Engineer: The target is large ribosomal subunit protein uL11.

Target sequence: MTSIVEALVPGGKANPGPPLGPALGPLGVNIKEVVEKINEKTRDYNGMQVPVKVIVDDKKNVEIEVGTPPTASLVMKELGIQKGSGNAGSEVVGNLTISQVAKVARMKKEDVLSYDLKAAMKEVMGSCVPMGVNVEGMKAKDCQKALDEGKFDDLLAGEAW

Starting minibinder sequence: SDAFEEILREFRFMARYLAPEDLPEFMRLVQRFKDAYAVVDENPEDAEAYRRLGRAFMRVFRYFWEKLAENQ

Predicted starting complex, target first:
Amino acid sequence: MTSIVEALVPGGKANPGPPLGPALGPLGVNIKEVVEKINEKTRDYNGMQVPVKVIVDDKKNVEIEVGTPPTASLVMKELGIQKGSGNAGSEVVGNLTISQVAKVARMKKEDVLSYDLKAAMKEVMGSCVPMGVNVEGMKAKDCQKALDEGKFDDLLAGEAW
Amino acid sequence: SDAFEEILREFRFMARYLAPEDLPEFMRLVQRFKDAYAVVDENPEDAEAYRRLGRAFMRVFRYFWEKLAENQ
Repeated sequence: MTSIVEALVPGGKANPGPPLGPALGPLGVNIKEVVEKINEKTRDYNGMQVPVKVIVDDKKNVEIEVGTPPTASLVMKELGIQKGSGNAGSEVVGNLTISQVAKVARMKKEDVLSYDLKAAMKEVMGSCVPMGVNVEGMKAKDCQKALDEGKFDDLLAGEAW
Repeated sequence: SDAFEEILREFRFMARYLAPEDLPEFMRLVQRFKDAYAVVDENPEDAEAYRRLGRAFMRVFRYFWEKLAENQ
């Protein structure tokens, strides 16, 4: 019999308290060791919610599957990277480059039938719309049109992504 | 929309990491974000509404980042 515990954890910062501890306790596993394994596998997602599956077989062997964070979380991560050494005022609107949008789209590749990078990128830009986040200095919706018009085709054709 | 609800779920997840004394202001900023979104939803061609939405979003995000850094 295999037991599966699904949880959203802070990447790299899961802890043995709720919700993991109470969910894992009945399975008779070493909760601390499971949390350490989760944190090792999720450290690249530090600071964002990460879906994980903890798979426990009847011999108490534990396997961890790490899912891809929601698109909104990946966009927030990219925006956080841009804060750099410059002091932006509280009135700054978020902005992503087309390369950052492509990066997020590729991170979501397993969640879509993604032989069409432009379609995946438009989905990422669609998530930027309710955030009021710009792409390439324009409204995300306007950048979707620019992408469809081929404005970024040379950049997208360069490296295989 | 689905993307808007995803953002709200992310903000609720982020709230779990704030000190209790910081939570009321965070939730006020989230409410301002929700109010700004409603204006854009009703006025999709309004460029100023879009800019206000973007500022409201970034205020939630920056408040969180500032308080997280103070607690580290």

Analyst: All structures here, and every rise or fall in binding, are computed predictions unconfirmed by measurement.

Engineer: The first variant has binder mutations E6->R and L68->F. E6 rests on the target's P70 and A72 and hydrogen-bonds to A72's backbone, while L68 has no steady contact. What happens to affinity?

Analyst: Predicted affinity falls, so the starting design remains the running best. F68 reaches the target's G47, but R6 finds no lasting partner. Losing the backbone hydrogen bond may contribute, though the mutations aren't separated.

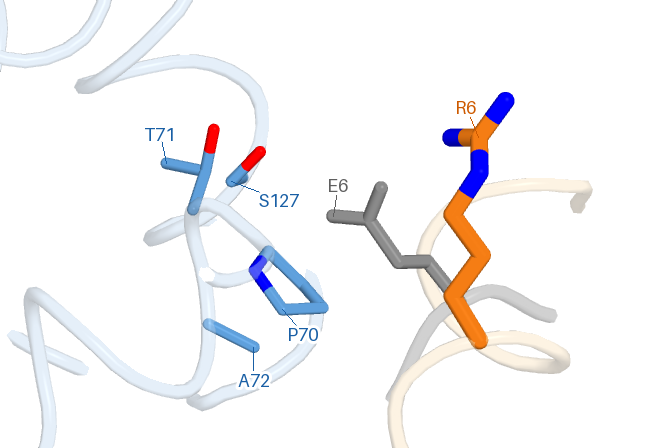
E6->R near the target's P70, T71, A72 and S127, with the old side chain gray, the new one orange and target residues blue. Each close-up shows one of several predicted models, with close polar atoms joined by dashes; a bond that most other predictions lack is treated as absent in the text.

Engineer: Binder F33, in helix 2, only grazes the target's P130 and M131. Does F33->I sacrifice binding strength?

Analyst: Yes, predicted strength drops sharply, and no reliable pose emerges. So light a contact hardly explains that. Perhaps a large aromatic supports the binder's fold here in a way the smaller, branched isoleucine cannot.

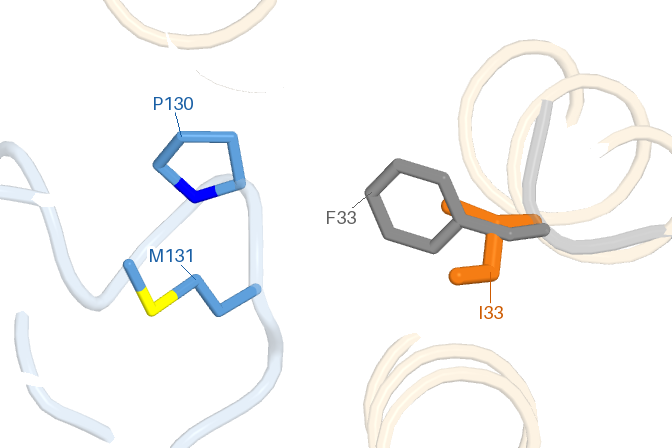
F33->I overlaid beside the target's P130 and M131.

Engineer: M27, also in the binder's helix 2, makes no lasting target contact. Would M27->E count as affinity-maturing?

Analyst: No, it erodes computed affinity. E27 doesn't engage the target either, and binder W65 gains contact with the target's G47 and M48. The contacts don't explain the loss.

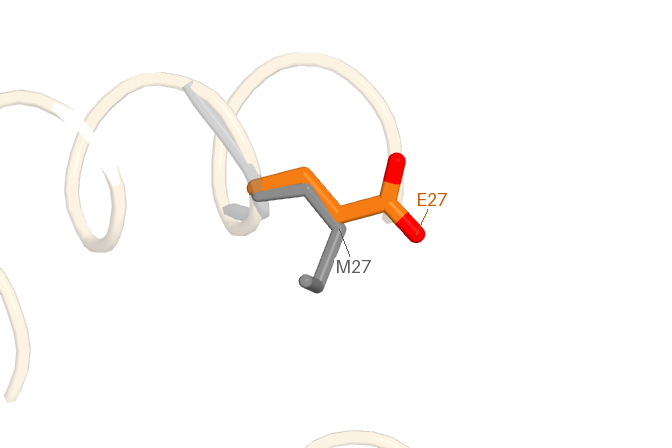
M27->E in overlay, with no target residue near enough to draw.

Engineer: In helix 3, binder M58 lies against the target's V93 and G94. How does affinity respond to M58->L?

Analyst: It is predicted to fall. L58 sits on the target's V92 and V93, while binder A3, E6 and E10 lose contact with the target's S127, P70 and M76, respectively. The branched side chain may seat this binder differently, loosening helix 1.

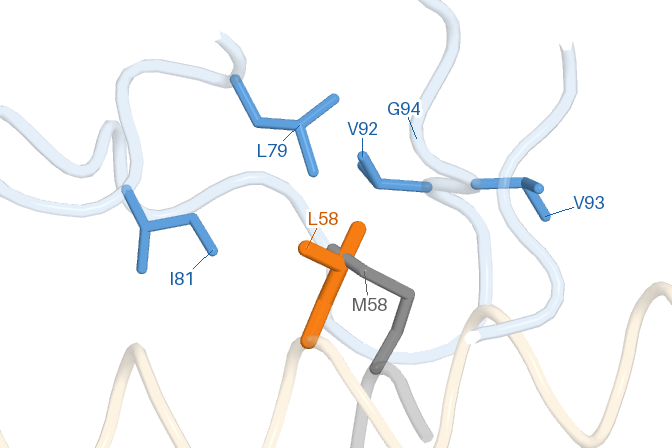
M58->L with the target's L79, I81, V92, V93 and G94.

Engineer: Now A3->G joins E6->R and L68->F. Binder A3 sits on the target's S127 and P130, E6 holds its P70 and A72, and L68 is free. Is strength sacrificed?

Analyst: Yes, in the model, and the binder takes a different pose. G3 only brushes the target, and F68 meets its L8 and Q49. R6 forms a salt bridge with the target's E123 but lies near its K108, where like charges may offset the gain.

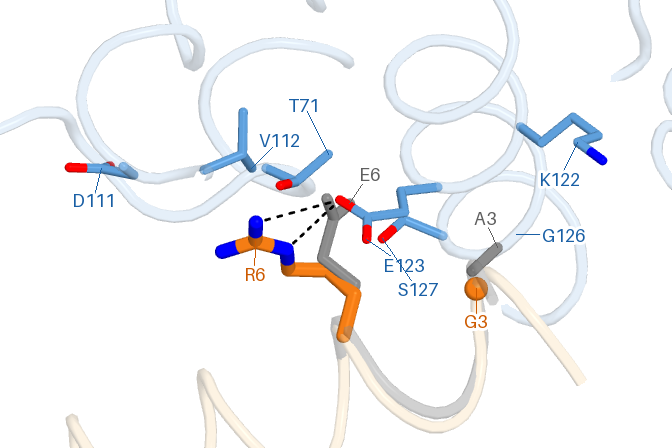
E6->R and A3->G overlaid near the target's T71, D111, V112, K122, E123, G126 and S127.

Engineer: Binder R55 touches the target's E91, and F57 nestles among its M76, L79, M131 and V133. Would R55->Y with F57->N mature affinity?

Analyst: No, predicted affinity erodes severely, leaving no dependable pose. Putting a small polar asparagine into that hydrophobic patch is the likelier cause, but Y55 may share the blame.

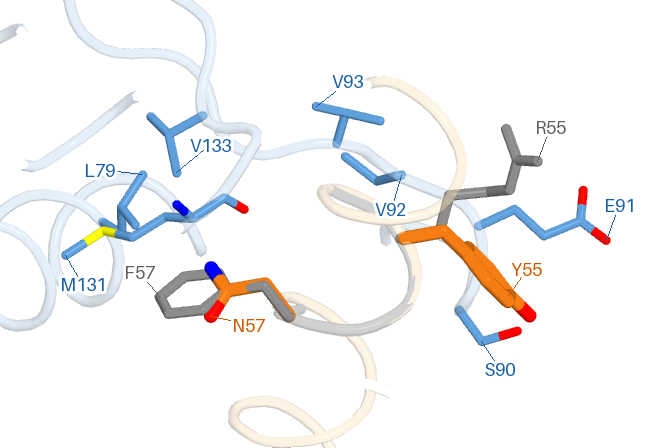
F57->N and R55->Y overlaid near the target's L79, S90, E91, V92, V93, M131 and V133.

Engineer: Binder R16 skims the target's P19, and Y37 leans on its P130. What do R16->K and Y37->I do to affinity?

Analyst: Computed affinity falls, and the pose changes. K16 forms a salt bridge with the target's E6, but I37 has no steady contact. Aromatic rings pack well against proline, so losing the tyrosine plausibly outweighs the new charge pair.

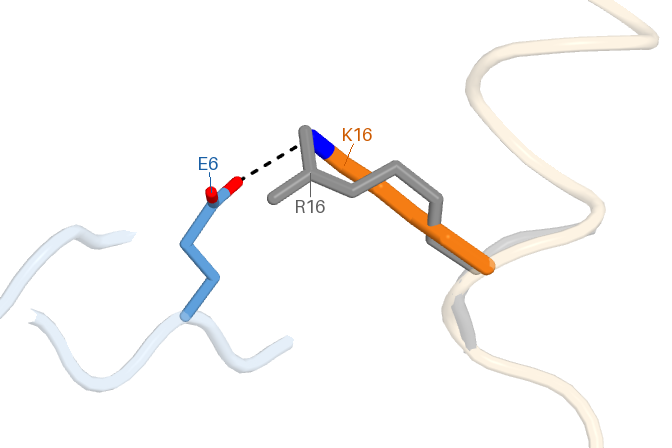
R16->K in overlay with the target's E6.

Engineer: Next come S1->D, A3->G and M58->L. Binder S1 has no stable partner, A3 touches the target's S127 and P130, and M58 its V93 and G94. Do they cost strength?

Analyst: Yes, the prediction is weaker, with a shifted pose. D1 stays unengaged, G3 makes only glancing contact, and L58 moves to the target's S90, E91 and V92. Binder E10 trades a hydrogen bond to the target's S73 for one to T71's backbone. M58->L lost ground alone, so it may contribute here.

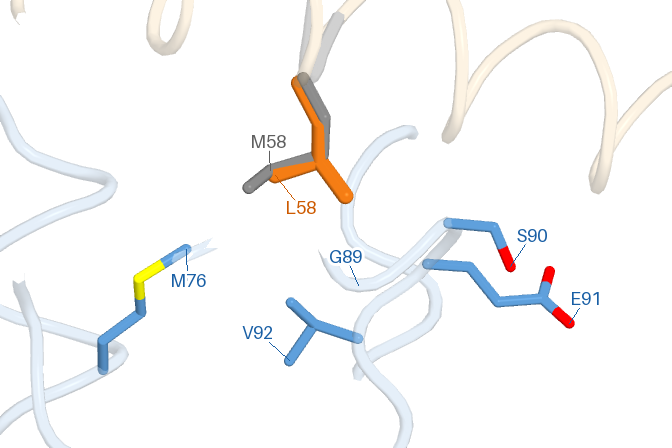
M58->L overlaid near the target's M76, G89, S90, E91 and V92.

Engineer: Binder E6 holds the target's P70 and A72, F13 covers its L8, V9, P10 and Q49, and R55 meets its E91. Are E6->I, F13->N and R55->V affinity-maturing together?

Analyst: No, they erode modelled affinity, and the binder docks differently. I6 touches the target's E123, while N13 and V55 hold nothing. Removing the ring from that largely nonpolar surface probably hurts, though no mutation is isolated.

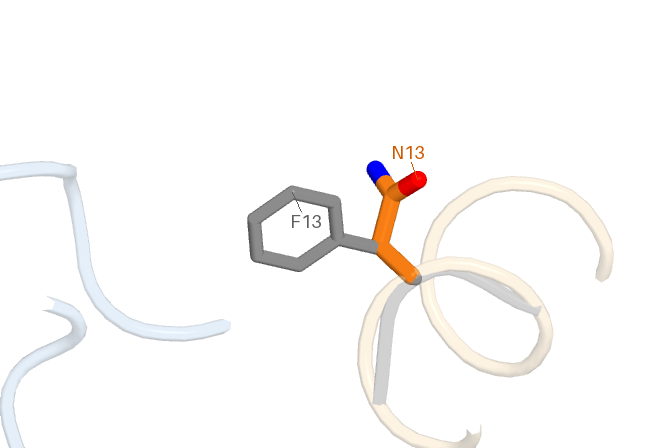
F13->N in overlay, with no target residue within drawing range.

Engineer: Binder A3 rests on the target's S127 and P130, loop residue P44 grazes its K139, and R62 touches its V92. Where does affinity go with A3->Y, P44->W and R62->K?

Analyst: Down, by prediction. Y3 adds contact with the target's G126, W44 lies on its V129 and K141 with a backbone hydrogen bond to K139, and K62 meets its A88. However, binder Y50 loses the target's V129, and M58 loses V93 and G94. The added bulk may displace existing packing.

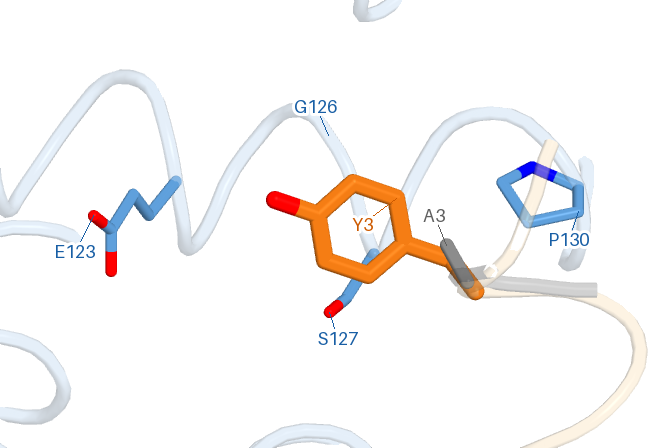
A3->Y with the target's E123, G126, S127 and P130.

Engineer: Consider F33->W, Y50->R and M58->L. Binder F33 skims the target's P130 and M131, and M58 touches its V93 and G94. Y50 lies on its V129, G132 and K139 and hydrogen-bonds to the backbone of V133 and A140. Is strength sacrificed?

Analyst: No, predicted strength improves, and this becomes the running best. The pose shifts, and W33 hydrogen-bonds to the backbone of the target's P130. R50 lies against the target's K139 despite their like charges, and L58 moves to its I81 and E91. Tryptophan keeps an aromatic ring and adds a hydrogen-bond donor, an appealing explanation, but it isn't tested alone.

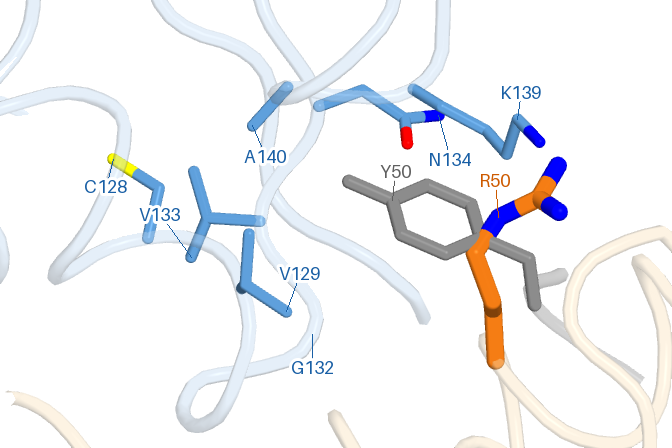
Y50->R with the target's C128, V129, G132, V133, N134, K139 and A140.

Engineer: On that new background, binder A3 still touches the target's S127 and P130. Would A3->G alone mature affinity?

Analyst: Yes, computed affinity matures, and G3 is carried forward. The pose shifts again, and G3 makes a backbone-to-backbone hydrogen bond with the target's G126. Binder S1 bonds to the target's Q144, and D2 settles on its V129. Glycine probably lets the backbone approach more closely. It appeared earlier in losing combinations, so its value may depend on the other residues.

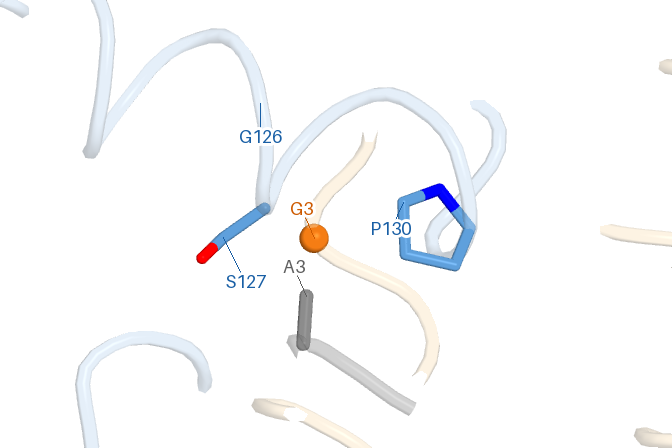
A3->G with the target's G126, S127 and P130.

Engineer: Binder E6 now only brushes the target's T71 and S127. What happens to affinity with E6->R by itself?

Analyst: It holds steady in the prediction, so E6 stays. R6 hydrogen-bonds to the target's S127 without evident benefit. Glutamate probably has less to lose in this pose than it had at the start.

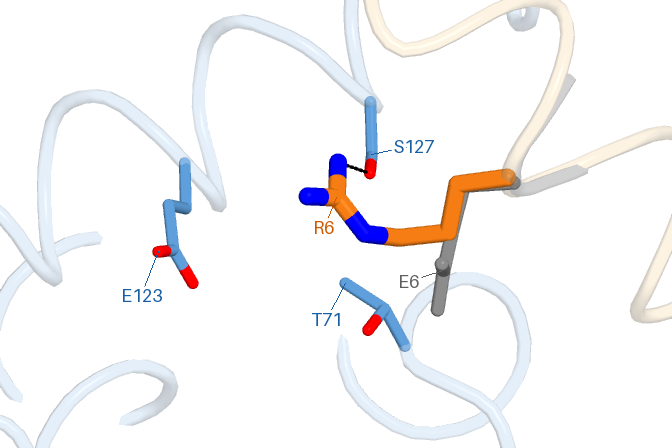
E6->R with the target's T71, E123 and S127.

Engineer: Binder R62 hydrogen-bonds to the backbone of the target's A88 and S90 and touches its G89 and S90. Does R62->F give up strength?

Analyst: No, modelled strength is preserved, and R62 is kept. F62 lies on the target's I81 and S85, while binder L58 loses the target's E91 and V93. The new packing seems to roughly repay what is lost.

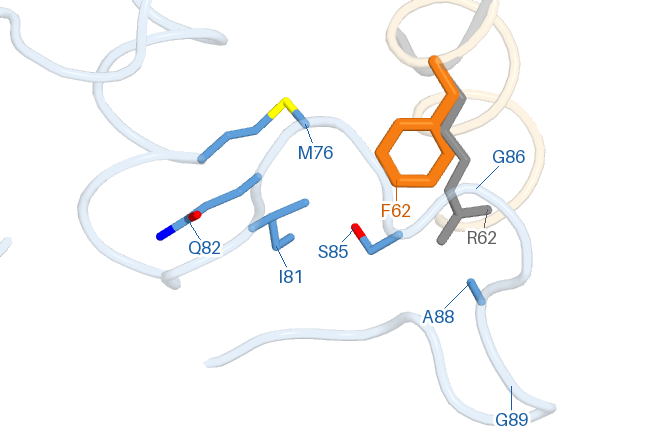
R62->F with the target's M76, I81, Q82, S85, G86, A88 and G89.

Engineer: Binder D2 touches the target's V129, and Y17 its A7 and L8. Would D2->N with Y17->F be affinity-maturing?

Analyst: No, predicted affinity stays flat, and neither is adopted. F17 keeps the tyrosine's contacts and adds the target's E6. N2 disengages, and the backbone hydrogen bonds from binder S1 and G3 disappear, suggesting those bonds aren't indispensable.

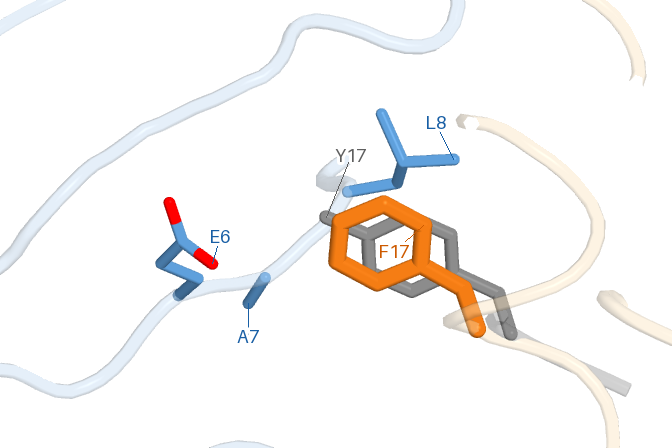
Y17->F with the target's E6, A7 and L8.

Engineer: Binder F4 rests on the target's P130, and the terminal Q72 skims its L8 and Q49. How does affinity fare with F4->I and Q72->N?

Analyst: It falls in the model, so both are dropped. I4 hardly reaches P130, and N72 only brushes the target's N15, P18 and P19. Binder S1 and D2 lose their holds, and E10 loses a hydrogen bond to the target's T71. Losing another ring beside the proline is the likelier cause, though unproven.

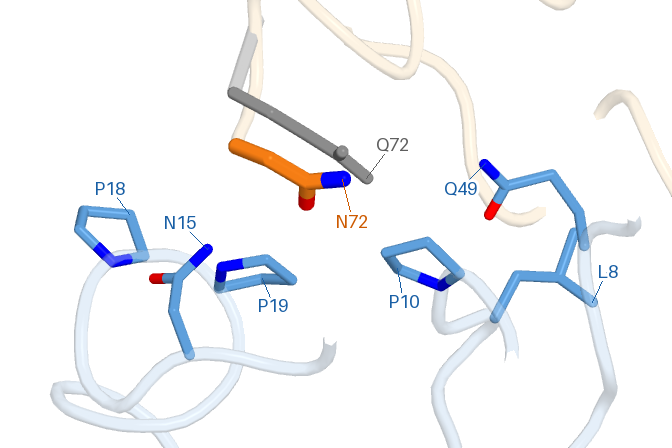
Q72->N with the target's L8, P10, N15, P18, P19 and Q49.

Engineer: Take Y17->F alone, where the binder's tyrosine lies on the target's A7 and L8. Does it sacrifice strength?

Analyst: No, computed strength is about the same, and Y17 remains. F17 covers the target's E6, A7 and L8, and binder Q72 gains a hydrogen bond to that L8's backbone. The hydroxyl appears dispensable.

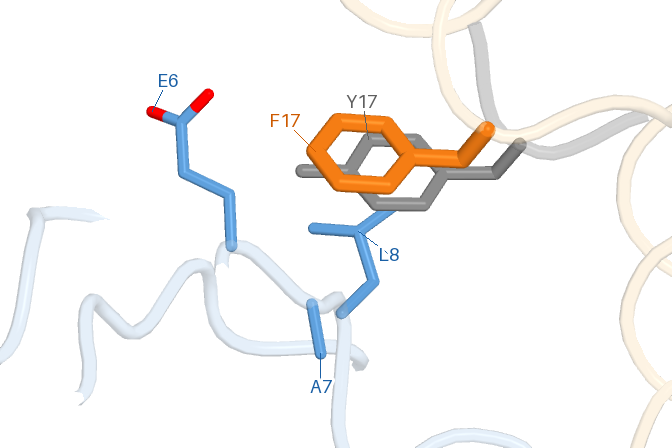
Y17->F beside the target's E6, A7 and L8.

Engineer: Binder A19, in a loop, has no steady contact, while W65 in helix 3 lies across the target's M76, I81, Q82 and K83. Would A19->L with W65->E mature affinity?

Analyst: Yes, predicted affinity matures, making this the running best. Neither new residue holds the target, but binder L68 gains the target's L8, and Q72 hydrogen-bonds to its Q49. Removing the bulky tryptophan may let the end of helix 3 settle there, although L19 could also contribute.

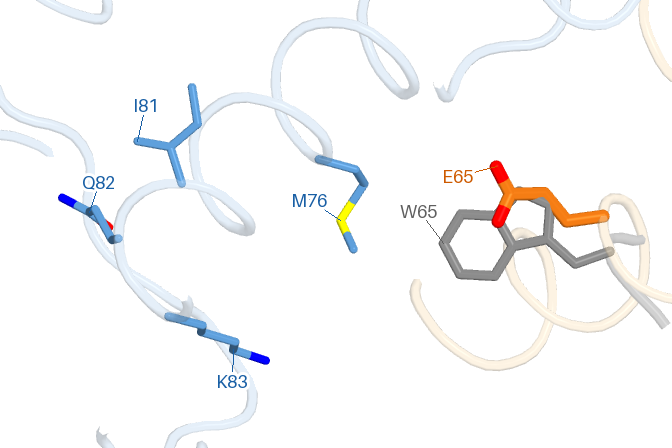
W65->E with the target's M76, I81, Q82 and K83.

Engineer: Which design is best overall?

Analyst: That one, carrying A3->G, A19->L, F33->W, Y50->R, M58->L and W65->E. It is predicted to bind far better than the start, with a confidently modelled interface.

Final sequence: SDGFEEILREFRFMARYLLPEDLPEFMRLVQRWKDAYAVVDENPEDAEARRRLGRAFLRVFRYFEEKLAENQ

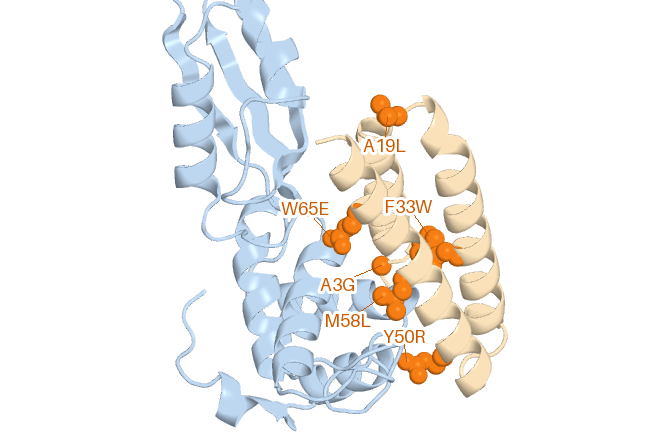
The final complex, with the target pale blue, the binder pale orange and side chains that differ from the start as orange spheres.

Engineer: What does this target want from a binder?

Analyst: The predictions favor hydrophobic cover on three patches. The target's P130 takes binder F4, I7, W33, Y37 and L53, with W33 also bonding to its backbone. The surface around the target's A72, M76 and M131 takes binder F57, L58 and F61. The target's L8 takes binder F13, Y17, F64 and L68.

Polar contacts frame these patches. Glycine at binder position 3 suits the backbone of the target's G126, and binder E10 hydrogen-bonds to the target's T71 and A72. In the final model, binder E6, R16 and E45 form salt bridges with the target's K108, E6 and K139, respectively.

The predictions disfavor replacing the aromatics at binder positions 4, 13, 33, 37 and 57 with smaller residues, though only position 33 is tested alone. They also disfavor glutamate at 27, while positions 6, 17 and 62 tolerate the swaps tried singly. Avoid judging a mutation by its added contacts or by one background, since leucine at 58 loses alone yet belongs to the best predicted design.